Researcher: The target is a sialidase domain-containing protein from Actinomycetota.

Target sequence: MAVRDPDTGAPVRTGAGLPAVAVDSSTGGNGTLYVAWADSRFSGGVRDDIALSKSTDGGLTWSTPTKVNQTTGSAPAFTPAVSVSGDGTVAVTYYDFRNNTSDPNTLPTDSWIVYSADHGATWGGEQRITPVSFDMDTAPVAPAARGHFLGEYEGLTHSGNTFLPFFAQTNSGNTANPTDIFFTTATP

Starting minibinder: TLYRFRIPRIAPGVRRARFRFGNLEITLFLLFEDGSIHIIQAIASPPSDDDDDDDVLPVSEAR

The predicted pose of the binder on its target:
Amino acid sequence: MAVRDPDTGAPVRTGAGLPAVAVDSSTGGNGTLYVAWADSRFSGGVRDDIALSKSTDGGLTWSTPTKVNQTTGSAPAFTPAVSVSGDGTVAVTYYDFRNNTSDPNTLPTDSWIVYSADHGATWGGEQRITPVSFDMDTAPVAPAARGHFLGEYEGLTHSGNTFLPFFAQTNSGNTANPTDIFFTTATP
Amino acid sequence: TLYRFRIPRIAPGVRRARFRFGNLEITLFLLFEDGSIHIIQAIASPPSDDDDDDDVLPVSEAR
């Protein structure tokens, strides 16, 4: 589904429908595959949320997609990443607009991480990655009329049981250098 | 703590960036498009014995 500024309807280019993939290489994970993507099915087609499906049989069959983002209200979530740590914990990152206000001149945006310690059965422990919202309205506008965008892929890796999200965000309206790559460490 | 690193944007295209973070070597595969950055892949690994000054980028804390 197309993502838009909730206040103005301005388009945001997110790579909607592009999947993120990870494999559980831990001893108890048995090579389980995880796929996450933006999907509007959980709202009846009104907004995108983050869907996840898993396969325990090498990609032959896949679980019924479930919503894993903890986004509150009616704000869309988009551009997921997924990783599985050394102990089999699954992490999913995503942007959303949950902290948006009625101000049409800004689009506050945040990145979040959520975890499953039970191989994708339940999800929780959501943490805010962006300590201060950034403004999507200052992101570059794509020439193909796709709207503001940061990139259609974000990074998520791990070392042992620590996750490292890598993501683009805006630089406080700096027009000469509108975005940079940011990262942090995160643990459940 | 949120960290930032700036990658000079000379032209569109795919690049590999490497840097040290503690005892890890971080490798990013990036696609630059229309002033924005796709992060195609991120890898954390133990440091290499090879020349690890190649493609190393400066890292700073975001304030």

Modeller: All structures and binding outcomes here come from computation, not measurement.

Researcher: What happens with the binder mutations serine 36 to alanine and isoleucine 39 to valine?

Modeller: Predicted binding is improved, making this the best design so far. Both sit in the binder's fourth strand. Ala36 gives up a hydrogen bond but stays against target Phe149 and Leu150. Val39 keeps its backbone pairing with target Tyr153 and trades target Phe167 for Gly155. Smaller side chains may seat this strand better, though neither mutation can be credited alone.

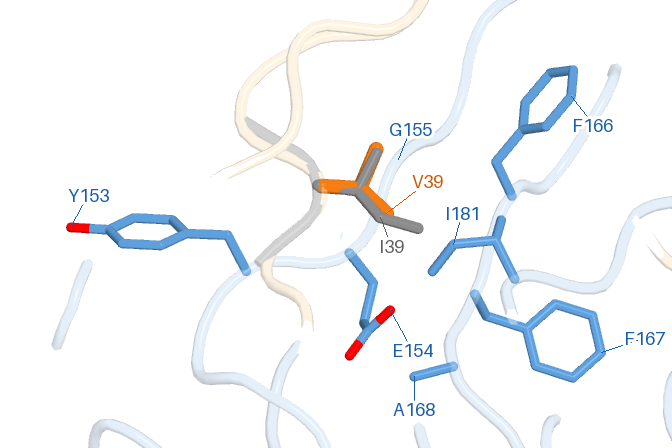
Isoleucine 39 to valine near target Tyr153, Gly155 and Phe166, with the old side chain gray, the new one orange and target residues blue. Throughout, dashed lines are the polar contacts of just the one model drawn; the text counts only contacts that most of the models share.

Researcher: From there, what about arginine 9 to glycine with phenylalanine 19 to tyrosine?

Modeller: The mutant ranks far worse. Binder Arg9, in a loop, was hydrogen-bonded to target Thr179, and Phe19, in the second strand, lay against target Phe183. The mutant cannot be placed reliably, so the cause is unclear.

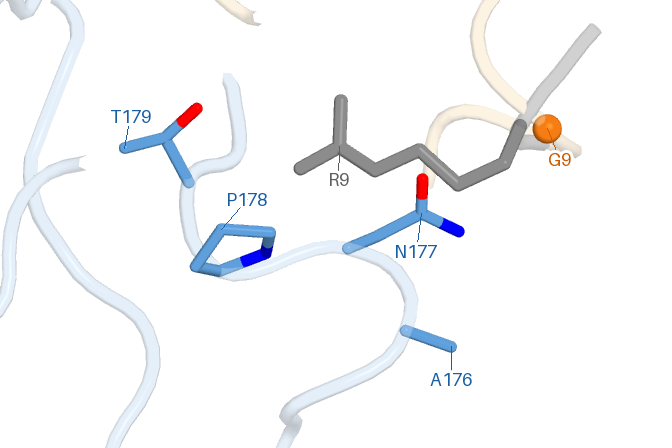
Arginine 9 to glycine beside target Asn177, Pro178 and Thr179.

Researcher: And leucine 24 to isoleucine with isoleucine 26 to leucine?

Modeller: Predicted affinity decreases sharply. In the binder's third strand, Ile24 keeps target Ser159 but loses Leu164. Leu26 stays on target Phe166 and reaches Phe183, which binder Phe19 no longer touches. Both remain hydrophobic, so side-chain shape may matter here.

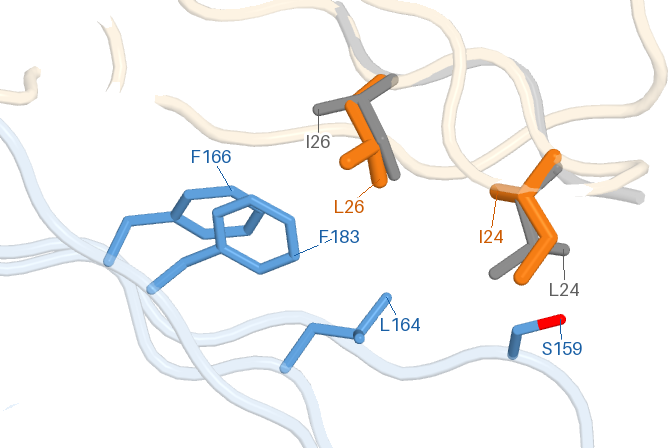
Leucine 24 to isoleucine and isoleucine 26 to leucine, with target Ser159, Leu164, Phe166 and Phe183.

Researcher: How do arginine 6 to lysine, leucine 24 to methionine and alanine 44 to glutamate fare?

Modeller: They are computed to be strongly unfavorable together. Lys6 only grazes target Asp180, as arginine did, and Met24 keeps leucine's partners. Glu44, in the fourth strand, gains a hydrogen bond to target Ser159, but binder Val39 loses its backbone pairing with target Tyr153, which may cost more.

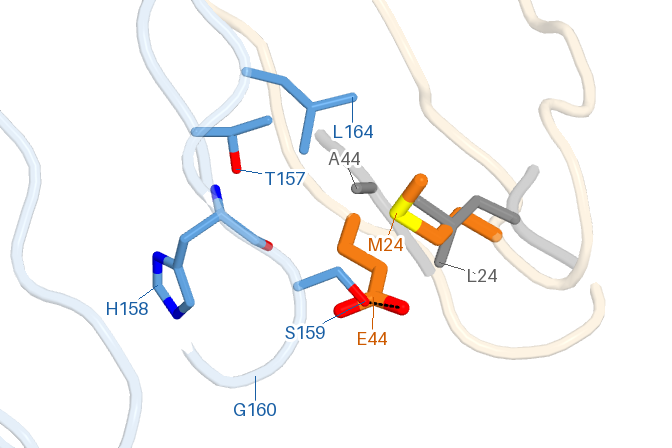
Leucine 24 to methionine and alanine 44 to glutamate near target Thr157, Ser159 and Leu164.

Researcher: What about arginine 4 to isoleucine with leucine 28 to glutamine?

Modeller: This mutant is predicted to bind much more weakly. Arg4, in the first strand, rested on target Asp180 and Phe182, and Leu28, in the third, on target Phe166. No dependable bound structure emerges. Losing a charge beside aspartate or putting a polar group against an aromatic ring could each hurt.

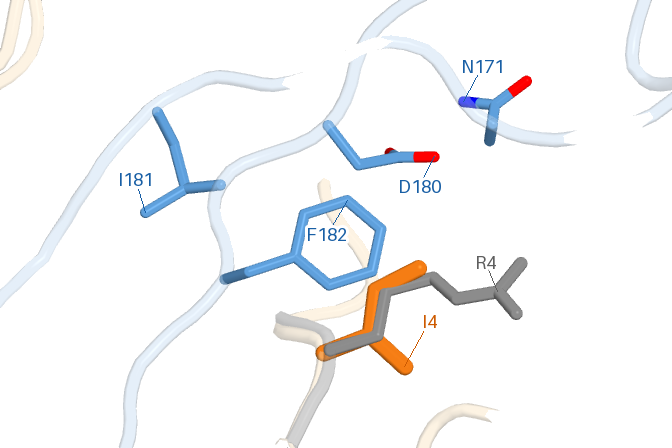
Arginine 4 to isoleucine beside target Asn171, Asp180 and Phe182.

Researcher: Take leucine 2 to alanine, leucine 30 to lysine and valine 39 to isoleucine.

Modeller: Predicted binding is greatly reduced. Near the binder's N-terminus, Leu2 touched target Pro131, Phe167, Phe182 and Phe183, whereas alanine only brushes Pro131. Binder Tyr3 also loses its backbone pairing with target Phe183. Lys30 loses a marginal contact and Ile39 keeps valine's partners, so the lost hydrophobic anchor is the likeliest cause.

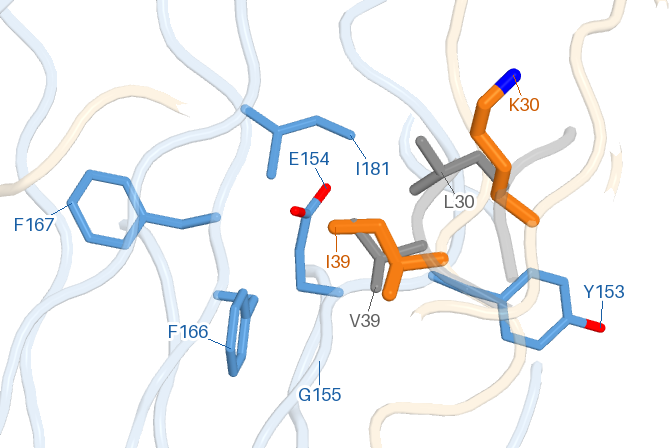
Valine 39 to isoleucine and leucine 30 to lysine, with target Tyr153, Phe166 and Ile181.

Researcher: And tryptophan twice, as isoleucine 26 to tryptophan and glutamate 33 to tryptophan?

Modeller: That ranks far worse. In the third strand, Ile26 sat against target Phe166, and Glu33 formed a salt bridge with target Arg13. The mutant's position is too uncertain to read, but crowding and the lost charge are both plausible causes.

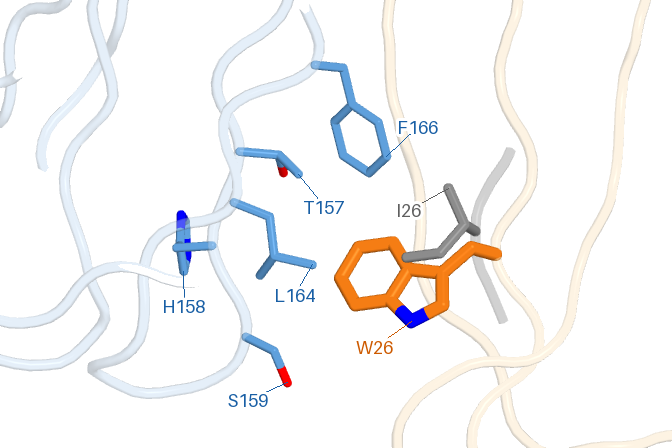
Isoleucine 26 to tryptophan near target Ser159, Leu164 and Phe166.

Researcher: What do phenylalanine 5 to isoleucine and histidine 38 to asparagine do?

Modeller: Predicted affinity increases, and this becomes the best design so far. In the first strand, Ile5 keeps its backbone pairing with target Ile181 and adds contact with target Phe166 and Phe183. In the fourth, Asn38 hydrogen-bonds to the backbone of target Tyr153 as well as Glu152, which histidine already reached. Either the hydrophobic fit or the extra bond could account for the gain.

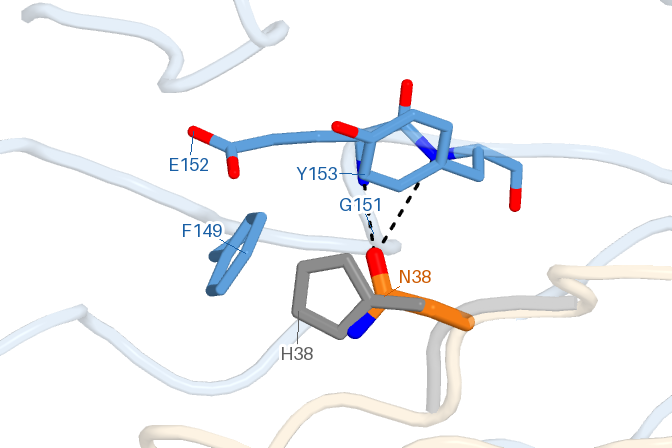
Histidine 38 to asparagine beside target Gly151, Glu152 and Tyr153.

Researcher: Building on that, leucine 2 to isoleucine and isoleucine 40 to leucine?

Modeller: Predicted binding is essentially unchanged, so neither is kept. Ile2 loses target Phe183 but holds Pro131, Phe167 and Phe182. Leu40, in the fourth strand, meets target Tyr153 as isoleucine did. Both sites seem to accept a similar-sized hydrophobic residue.

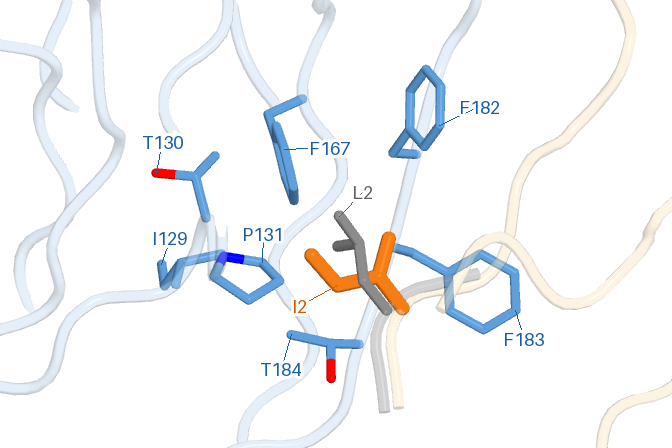
Leucine 2 to isoleucine among target Pro131, Phe167, Phe182 and Phe183.

Researcher: How about isoleucine 5 to tyrosine with alanine 36 to tryptophan?

Modeller: The pair is computed to be highly unfavorable. Tyr5 keeps the backbone pairing but no longer nestles against target Phe166, Ile181 and Phe183. Trp36 exchanges target Leu150 for Ala142, and binder Glu33 loses its salt bridge to target Arg13. Either ring may be too bulky for its site.

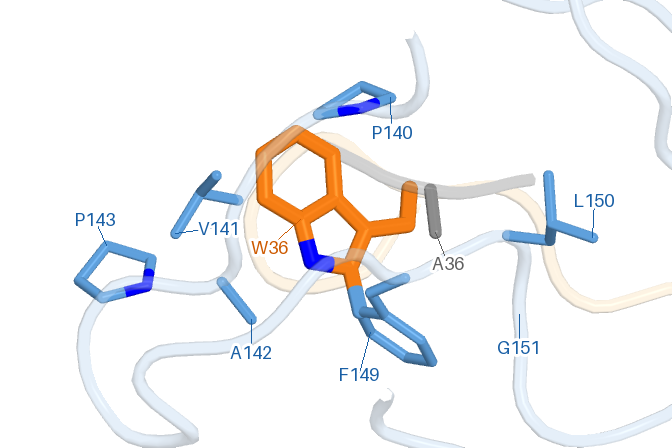
Alanine 36 to tryptophan near target Ala142, Phe149 and Leu150.

Researcher: And threonine 1 to tyrosine, leucine 30 to valine and aspartate 34 to valine?

Modeller: The mutant is predicted to bind more weakly. Tyr1 preserves a backbone hydrogen bond to target Thr184, and Val30 loses only a faint contact. In the loop before the fourth strand, Val34 forfeits aspartate's salt bridge to target Arg13 and its contact with target Pro143 and Phe149, probably the larger loss.

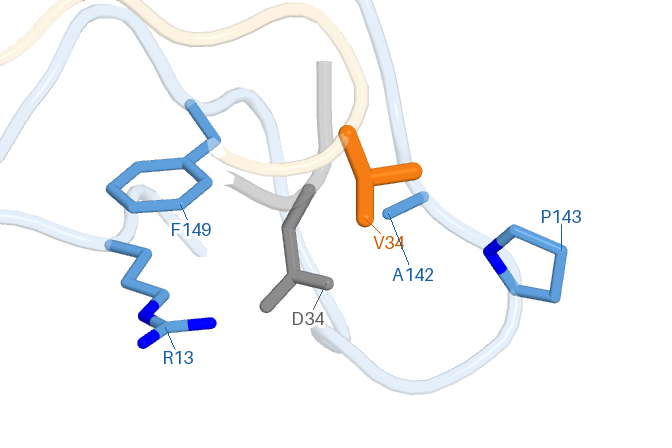
Aspartate 34 to valine beside target Arg13, Ala142, Pro143 and Phe149.

Researcher: What about tyrosine 3 to isoleucine with arginine 9 to tyrosine?

Modeller: It ranks about the same and is not carried forward. Ile3 retains both backbone pairing and side-chain contact with target Phe183, so the ring seems dispensable. Tyr9 loses the contact arginine now makes with target Pro178, suggesting that Arg9 is not essential in this design.

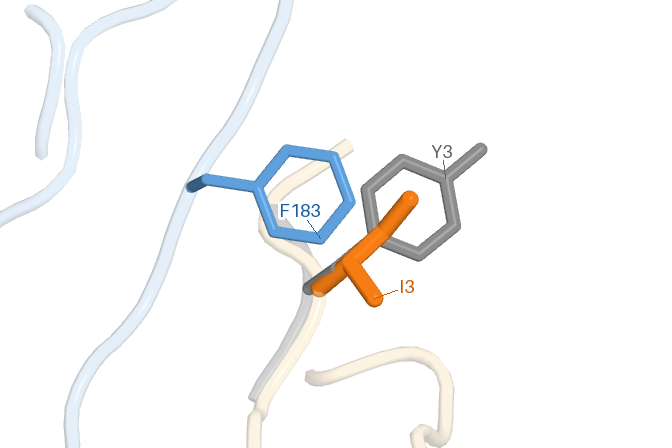
Tyrosine 3 to isoleucine against target Phe183.

Researcher: And leucine 24 to serine with asparagine 38 to lysine?

Modeller: Predicted binding is reduced. Ser24 replaces leucine's packing against target Ser159 with a hydrogen bond. Lys38 gains a salt bridge to target Glu152 but loses asparagine's bonds to the target backbone and brings positive charge near target Arg13, which parts from binder Glu33. The new salt bridge apparently does not compensate.

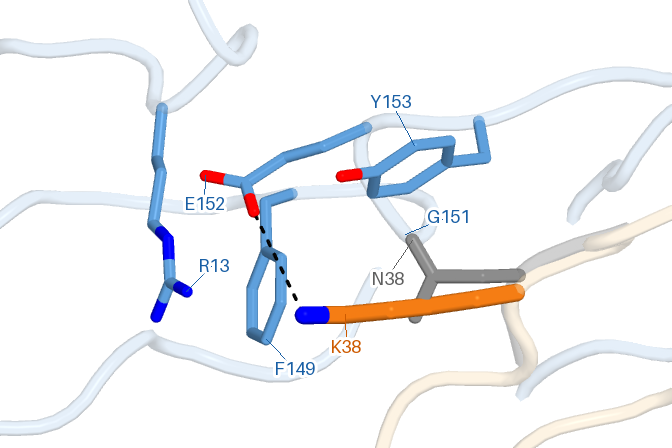
Asparagine 38 to lysine near target Arg13, Glu152 and Tyr153.

Researcher: What comes of phenylalanine 21 to tyrosine, alanine 36 to glycine and serine 60 to isoleucine?

Modeller: The mutant is predicted to bind more tightly and is now the best design so far. Tyr21, in the second strand, keeps target Phe183 and Thr185, while Ile60, in the fifth, just reaches target Phe183. Gly36 has less contact with target Phe149 and Leu150, yet binder Ile37 gains backbone pairing with that leucine. Glycine may let the strand settle closer, but its effect is not isolated.

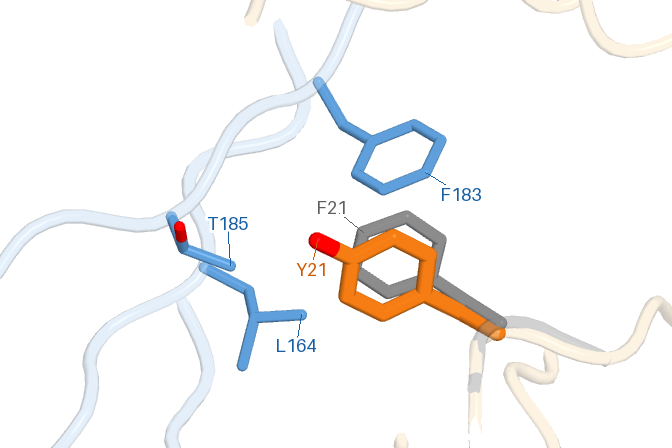
Phenylalanine 21 to tyrosine with target Leu164, Phe183 and Thr185.

Researcher: On that design, tyrosine 21 to isoleucine and glycine 35 to tyrosine?

Modeller: Predicted affinity decreases. Ile21 keeps target Phe183 but loses Thr185. In the loop, where glycine made little contact, Tyr35 lies against target Ala142, Ala145 and Phe149 and hydrogen-bonds to target Arg13. Binder Glu33 and Asp34 both lose their salt bridges to that arginine, so the ring may displace better partners.

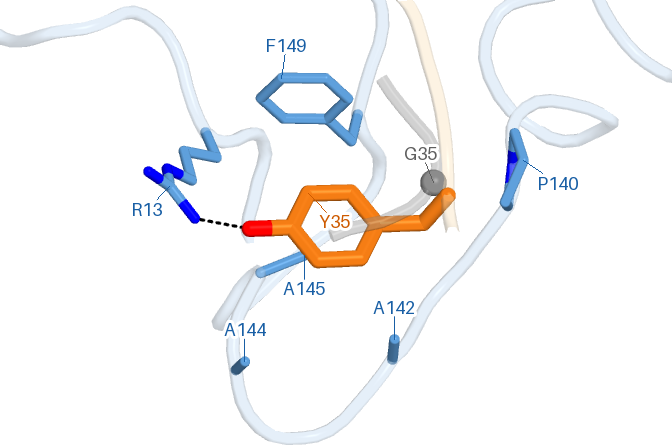
Glycine 35 to tyrosine near target Arg13, Ala142, Ala145 and Phe149.

Researcher: Which design is best overall?

Modeller: The one carrying Ile5, Tyr21, Gly36, Asn38, Val39 and Ile60. It ranks far better than the start, with a confidently predicted interface.

Its sequence: TLYRIRIPRIAPGVRRARFRYGNLEITLFLLFEDGGINVIQAIASPPSDDDDDDDVLPVIEAR

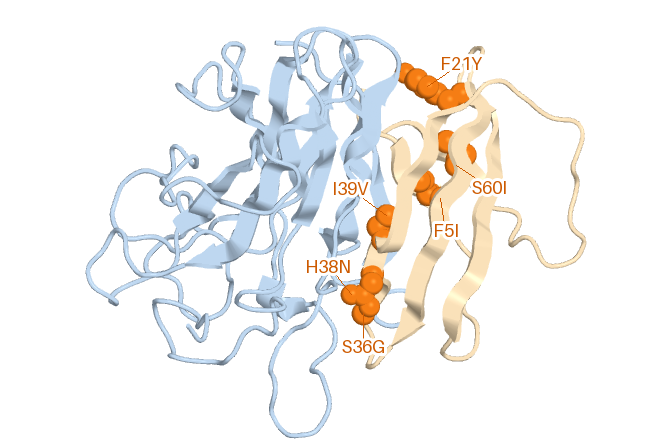
The final complex, with the target pale blue, the binder pale orange and side chains that differ from the start as orange spheres.

Researcher: What does this target want from a binder?

Modeller: The predictions favor backbone pairing along two target segments: binder positions 3 and 5 with target Phe183 and Ile181, and binder positions 37 and 39 with target Leu150 and Tyr153. They also favor hydrophobic cover for target Phe166, Phe167, Ile181, Phe182 and Phe183. On the binder, that means leucine or isoleucine at 2, isoleucine at 5, 26 and 37, leucine at 28, valine at 39 and aromatic rings at 19 and 21.

The best-ranked design also has Arg4 by target Asp180, acidic residues at 33 and 34 facing target Arg13, glycine at 35 and 36, and Asn38 bonding to the target backbone. Since mutations came in groups, these preferences are inferences. The predictions argue against shrinking binder position 2, putting large rings at 5, 26, 35 or 36, placing positive charge near target Arg13, or gaining a side-chain contact at the expense of backbone pairing or the salt bridges to that arginine.